User: How can an antibody grip a site where small nonpolar side chains sit among acidic, basic and amide groups? The target is nitrogen regulatory protein P-II.

Target sequence: MKMITAIIQPHRLETVREALNGLGVSGLTVTEVKGYGRQKGHTEIYRGAEYQIHYTPKVKLEIAVSSAVADDVTDAIRNAAGQNKIGDGKIFVFDLGNAIRIRTGESGEDAL

Starting Fv: VH: QITLKESGPTLVKPTQTLTLTCTFSGFSVSTRFTGASWIRQPPGKALEWLASINSTNLKINNPSLKSRLTVTKDTSKNQVVLTMTNMDPVDTATYYCARKYPDESSGSGLDVWGQGTLVTVSS VL: DIQMTQSPSSLSTSVGDRVTITCRASQGIHDDLAWYQQKPGKAPKLLIYAADILQSGVASRFSGSGSGTDFTFTISSLQPEDVATYFCQQDLSLYWTFGQGTKLEIK

Computed backbone of the complex, before any changes:
Amino acid sequence: MKMITAIIQPHRLETVREALNGLGVSGLTVTEVKGYGRQKGHTEIYRGAEYQIHYTPKVKLEIAVSSAVADDVTDAIRNAAGQNKIGDGKIFVFDLGNAIRIRTGESGEDAL
Amino acid sequence: QITLKESGPTLVKPTQTLTLTCTFSGFSVSTRFTGASWIRQPPGKALEWLASINSTNLKINNPSLKSRLTVTKDTSKNQVVLTMTNMDPVDTATYYCARKYPDESSGSGLDVWGQGTLVTVSS
Amino acid sequence: DIQMTQSPSSLSTSVGDRVTITCRASQGIHDDLAWYQQKPGKAPKLLIYAADILQSGVASRFSGSGSGTDFTFTISSLQPEDVATYFCQQDLSLYWTFGQGTKLEIK
């Protein structure tokens, strides 16, 4: 089992969700986040001095999938989220030790 | 050099099923992140996207054509196949296949097109 | 779906002139817009993606700008080989749509 974490541009969220729905992905979690990196500069005042801060709005997707489909899901996210530009985001894939459906107690891939 | 070539019948009768084949040369349809798409253009009119299939077998059809479209991939022949049911004279168009391959050298648009095949639907 | 409306539908100008073509989306698409050139009897050719990024191998006289709903395609100095129809296309959604095209001719 894998946990796929994708940091993407907010305006690509619906397109990514539709692509994942086309693969039969039934559930995902969305969190609004801020990314730090080579984005537009922002200015902040700290102790009377001006500093440039590079935080930009992003969304974080978390998708638990079987290892068998993890590459397919990762590829679909890249294709749907990317425009070959700086700031398109990143995808992280983690090993997932277990999953438990709270309602039924199903565990492992049965809980996905 | 990467090329795409459409093949199939140039004349179909109303109600028949059209099957078109797109053959990739110099590039594998199974290359990671590759999308293959079918686009048509009626004579003197706008381009209309029909369907896409990606390397993960995700298939996207134009909802305005409902279930008339089937797109499949044959990796052993390096081909993508479009099937379109219940052809009508309004479906007369040049049919193109095209590739989307998102990398630095290919951009993020439809960067390689076939030369197209004219399909006439007439009694 | 997202409708793409181009203007003008046709344009006739002189070699060396600046050409401007506009494309409007029916809803916000950020910068998820491409421009294509189609010469008579040929397949479309990608010129610009992501609203303003020039495709590799495309002449620098071509440019794009805009975001949201309003987009502009520009030829800084029209050349004889630029006689073609130009199309915009949105790729924000999985259901791609094209503008109806702008036919460019030389006087």

Advisor: It must balance burying nonpolar surface against stripping water from polar groups. All structures and binding outcomes here are computed, not measured. Numbering runs sequentially along each chain; binder residues are marked VH or VL, and the rest are the target's.

User: In the first round, how would VH threonine 56 to valine change engagement?

Advisor: It strengthens predicted engagement and becomes the current lead. Threonine rests against Asp72 and Asp75, whereas valine touches Asp72 and Leu23. Trading a hydroxyl for a methyl probably suits that leucine.

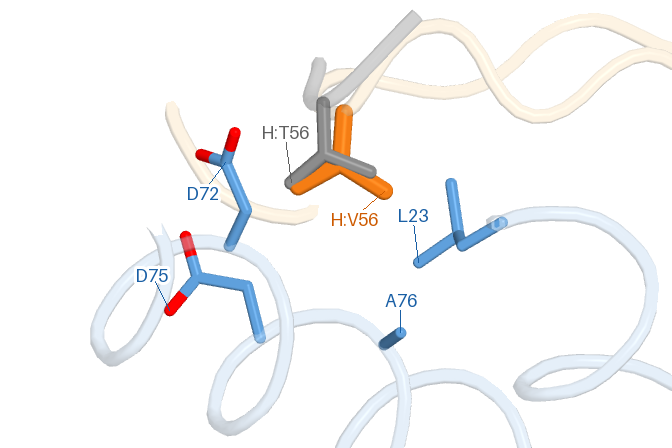
VH threonine 56 to valine near Leu23, Asp72 and Asp75, with the old side chain gray, the new orange and target residues blue. Only one of the repeated predictions is pictured each time, with dashes for its possible hydrogen bonds; the text goes by what most predictions agree on, which may be fewer bonds.

User: Is VH valine 56 to threonine, with VL histidine 30 to arginine and VL leucine 92 to isoleucine, an upgrade or a downgrade?

Advisor: A large predicted downgrade, with no reliable binding arrangement. In the lead, both VL residues touch His11. The starting design tolerates the threonine, so the VL substitutions probably contribute, though neither is isolated.

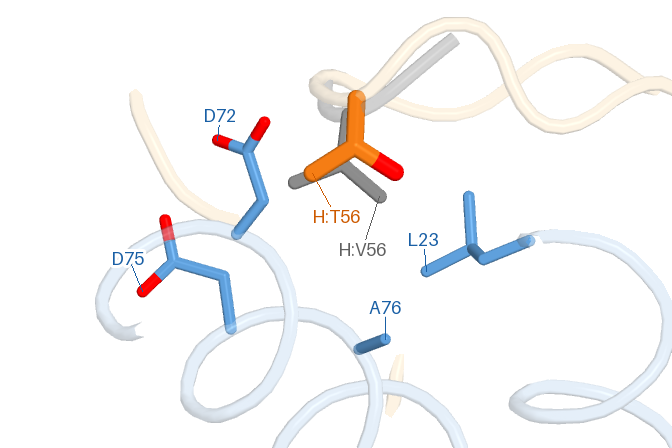
VH valine 56 to threonine, overlaid on the earlier pose near Leu23, Asp72 and Asp75.

User: Do VH leucine 58 to valine and VH proline 102 to asparagine make it stick better?

Advisor: No, predicted binding is worse. VH Val58 trades Ala19 and Gly22 for Leu23, which VH Val56 loses. VH Asn102 adds a hydrogen bond to the Gly82 backbone, apparently without compensating.

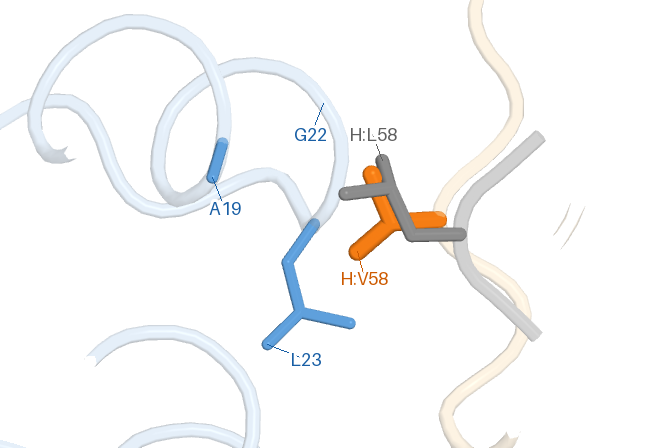
VH leucine 58 to valine near Ala19, Gly22 and Leu23.

User: How would VH leucine 58 to methionine, VH aspartate 103 to asparagine and VL aspartate 31 to tyrosine change engagement?

Advisor: They weaken modelled engagement. Methionine keeps Ala19 but loses Gly22, while asparagine preserves a backbone hydrogen bond to Asn84. Tyrosine exchanges a Lys85 salt bridge for contact with His11, Gln83 and Lys85. Either loss could matter.

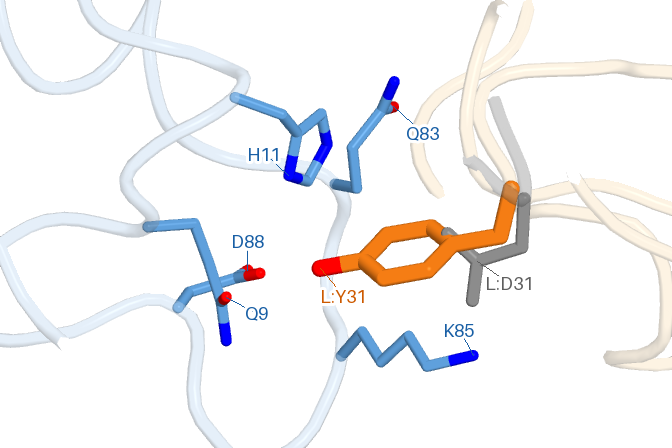
VL aspartate 31 to tyrosine near His11, Gln83 and Lys85.

User: Is VH lysine 100 to tryptophan an upgrade or a downgrade?

Advisor: A predicted downgrade. Lysine only grazes Gln83, and tryptophan settles against Asn79, but hydrogen bonds to Arg78, Gln83 and Asn84 disappear elsewhere. The ring may disturb its neighbours in this design.

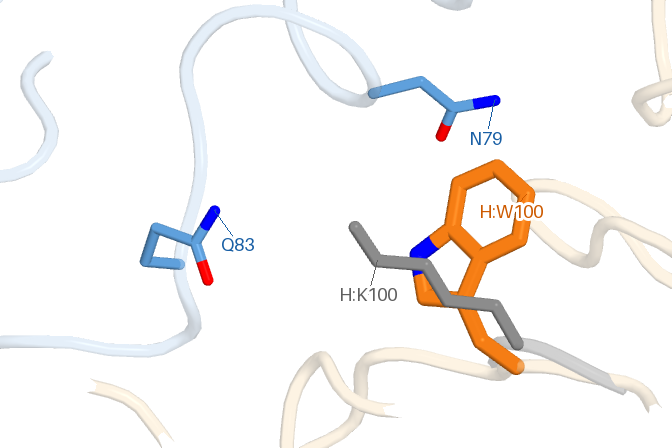
VH lysine 100 to tryptophan near Asn79 and Gln83.

User: Do VH leucine 58 to tyrosine and VH proline 102 to tryptophan improve binding?

Advisor: No, computed binding is worse. Tyrosine adds Leu23 to the leucine's contacts, and tryptophan spreads over Arg78, Gly82 and Asn84. However, VH Val56 loses Leu23, and VL hydrogen bonds to Arg12 and Asn84 vanish, suggesting that the bulk displaces useful contacts.

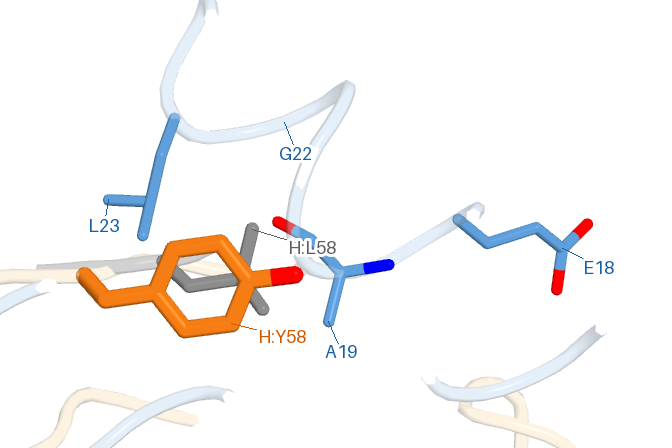
VH leucine 58 to tyrosine near Ala19, Gly22 and Leu23.

User: How would VH asparagine 54 to tryptophan and VH serine 105 to proline affect engagement?

Advisor: They strengthen predicted engagement, and both join the current lead. Asparagine hardly reaches Asn79, whereas tryptophan covers Ala19, Ala76, Asn79 and Ala80. Small alanines plausibly leave a nonpolar bed for the ring. VH Asp103 gains a salt bridge to Arg78, although some hydrogen bonds are lost. Neither serine nor proline holds a target contact, but proline may stiffen the loop, so the credit cannot be assigned.

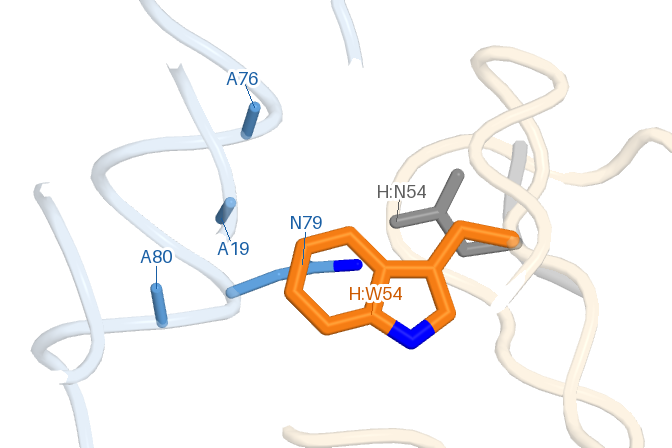
VH asparagine 54 to tryptophan near Ala19, Ala76, Asn79 and Ala80.

User: Upgrade or downgrade: VH tryptophan 54 to aspartate, VH glycine 107 to valine and VL leucine 92 to glutamate?

Advisor: A large predicted downgrade, leaving no trustworthy pose. Carboxylates replace the ring over the alanines and the leucine against His11, and are probably costly to bury. The valine may also contribute.

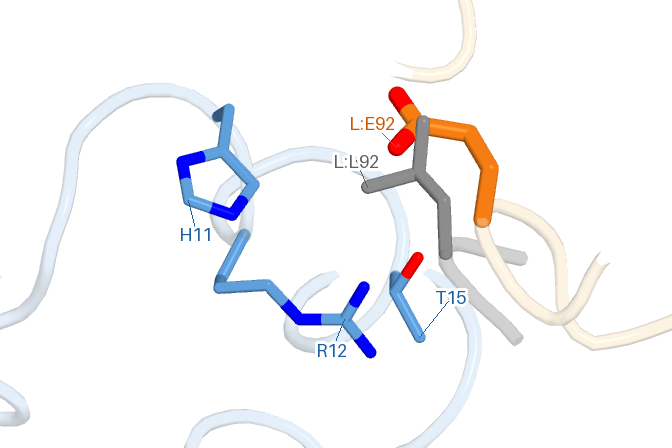
VL leucine 92 to glutamate, overlaid on the earlier pose near His11, Arg12 and Thr15.

User: Does VH glycine 107 to arginine make it stick better?

Advisor: No, expected binding is worse. Glycine just brushes Asn84; arginine hydrogen-bonds to Gln83 but brings positive charge near Lys85. The binder shifts and loses its Arg78 salt bridge, perhaps through repulsion or crowding.

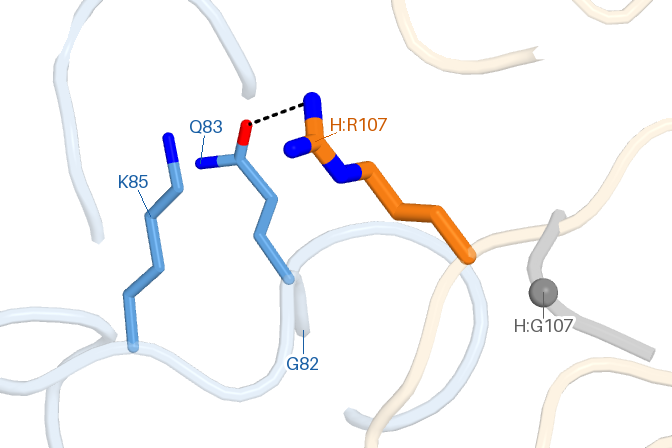
VH glycine 107 to arginine near Gln83 and Lys85, with the old binder overlaid on the new pose.

User: How would VH glutamate 104 to tyrosine change engagement?

Advisor: Predicted engagement is about the same, so the lead stands. Glutamate has no lasting contact and tyrosine only skims Asn84. Hydrogen bonds gained elsewhere bring no clear benefit.

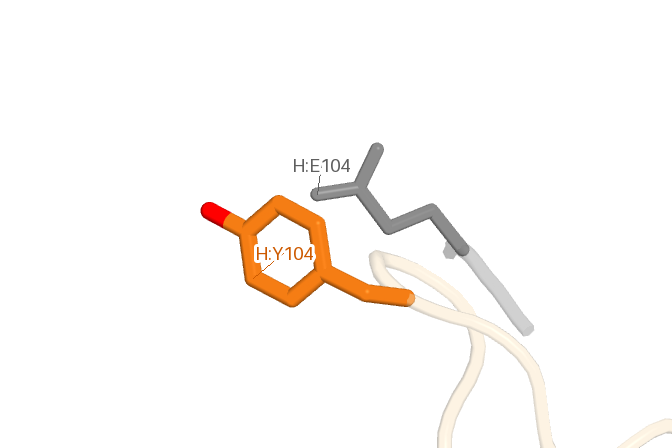
VH glutamate 104 to tyrosine, with no target residue close enough to draw.

User: Is VH leucine 58 to histidine an upgrade or a downgrade?

Advisor: A large computed downgrade. Histidine leaves Ala19, Gly22 and Leu23 for Ala76, while VH Trp54 loses Ala19 and Ala76. The polar ring seems to disrupt the shared nonpolar patch.

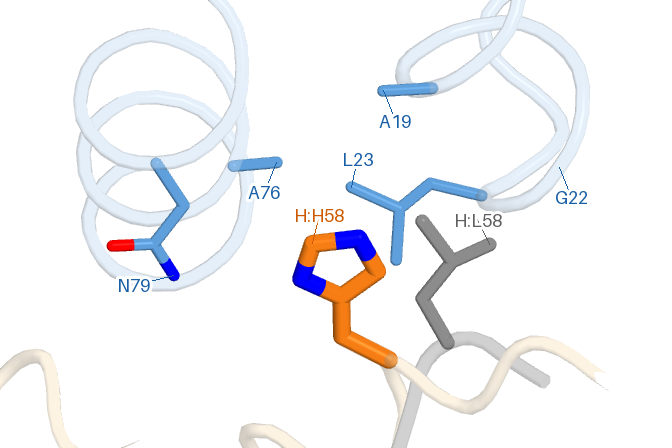
VH leucine 58 to histidine near Ala19, Gly22, Leu23 and Ala76.

User: Does VH valine 56 to aspartate improve binding?

Advisor: No, predicted binding is far worse, and no dependable complex emerges. Valine lies against Leu23, Asp72 and Asp75, so aspartate would probably sacrifice nonpolar contact and repel both acids.

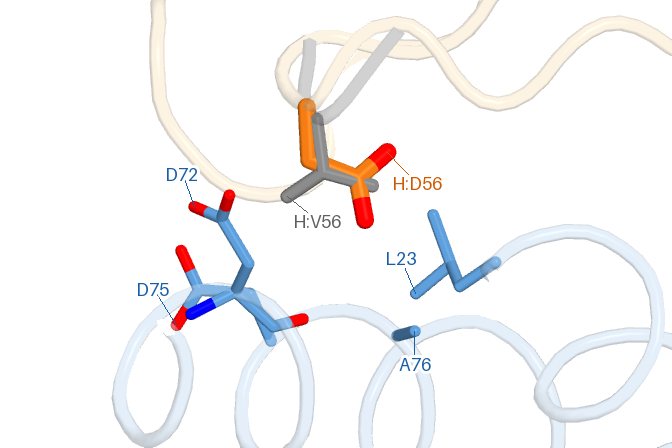
VH valine 56 to aspartate, overlaid on the earlier pose near Leu23, Asp72 and Asp75.

User: How would VH glycine 35 to arginine, VH lysine 100 to tryptophan and VH serine 108 to threonine change engagement?

Advisor: They strengthen modelled engagement, and all enter the current lead. Neither the glycine nor the lysine has a steady contact. Arginine hydrogen-bonds to the backbone and side chain of Asn79, despite nearby Arg12, and tryptophan also leans on Asn79. Threonine keeps serine's Gln83 contact, and VL Asp52 gains a Lys85 salt bridge. This tryptophan hurts when introduced alone into an earlier lead, so it either depends on context or is offset by its partners.

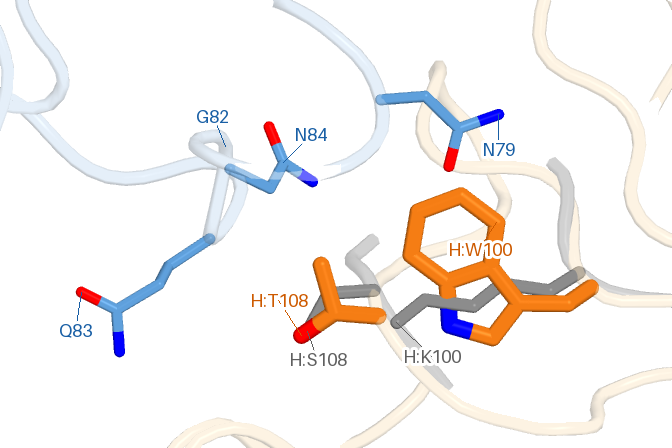
VH serine 108 to threonine and VH lysine 100 to tryptophan near Asn79 and Gln83.

User: Is VL tyrosine 95 to histidine an upgrade or a downgrade?

Advisor: Neither; it is a predicted sideways move and is not kept. Tyrosine's marginal contact with Glu18 disappears, apparently at little cost.

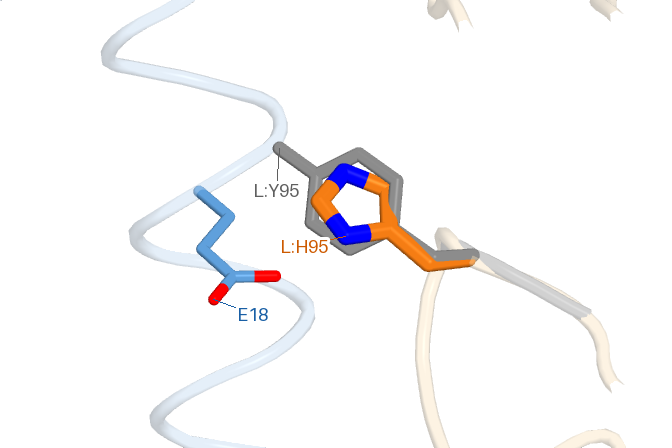
VL tyrosine 95 to histidine near Glu18.

User: Do VH glycine 107 to asparagine, VL aspartate 32 to tryptophan and VL tyrosine 95 to asparagine make it stick better?

Advisor: No, predicted binding stays roughly level, and the lead is unchanged. Tryptophan keeps a hydrogen bond to His11 and lies against Arg12 and Gln83, perhaps offsetting lost salt bridges to Arg12 and, elsewhere, Lys85. Both asparagines make little or no contact.

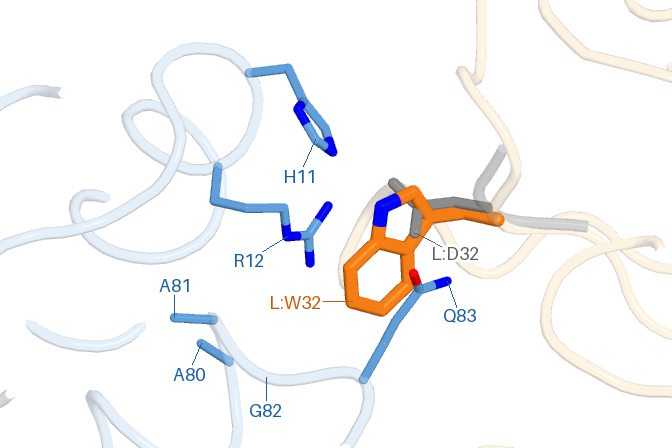
VL aspartate 32 to tryptophan near His11, Arg12 and Gln83.

User: Which design is best overall?

Advisor: The one carrying VH Arg35, Trp54, Val56, Trp100, Pro105 and Thr108, with VL unchanged. Its interface is confidently modelled, and its predicted binding is far better than the starting design's.

Final Fv: VH: QITLKESGPTLVKPTQTLTLTCTFSGFSVSTRFTRASWIRQPPGKALEWLASIWSVNLKINNPSLKSRLTVTKDTSKNQVVLTMTNMDPVDTATYYCARWYPDEPSGTGLDVWGQGTLVTVSS VL: DIQMTQSPSSLSTSVGDRVTITCRASQGIHDDLAWYQQKPGKAPKLLIYAADILQSGVASRFSGSGSGTDFTFTISSLQPEDVATYFCQQDLSLYWTFGQGTKLEIK

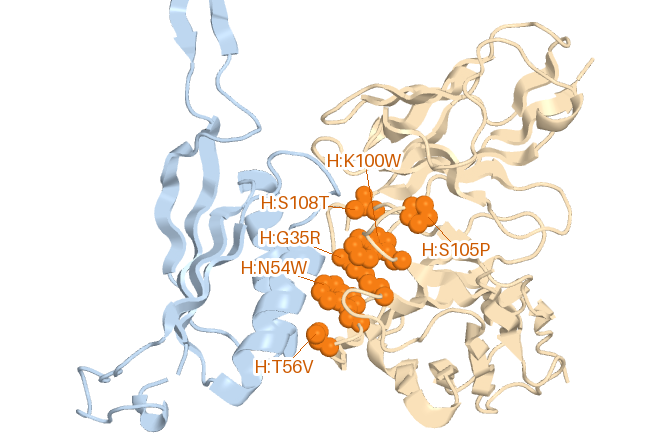
The final complex, with the target pale blue, the binder pale orange and side chains differing from the start as orange spheres.

User: What does this target want from a binder?

Advisor: The predictions favor nonpolar cover over Ala19, Gly22, Leu23, Ala76 and Ala80, supplied by a broad aromatic at VH 54, valine at VH 56 and leucine at VH 58. Every variant replacing that leucine fares worse, though only histidine is tested alone. They also favor VH Arg35 and VH Trp100 around Asn79, as a package with VH Thr108.

Complementary charges complete the modelled interface: VH Arg32 meets Asp75, VH Asp103 meets Arg78, and VL Asp31 and VL Asp52 meet Lys85. The VL Asp32 bridge to Arg12 appears replaceable.

The predictions argue against charged or polar replacements on the nonpolar patch, especially an acid facing Asp72 and Asp75, against arginine beside Lys85, and against bulk that gains contacts by dislodging its neighbours.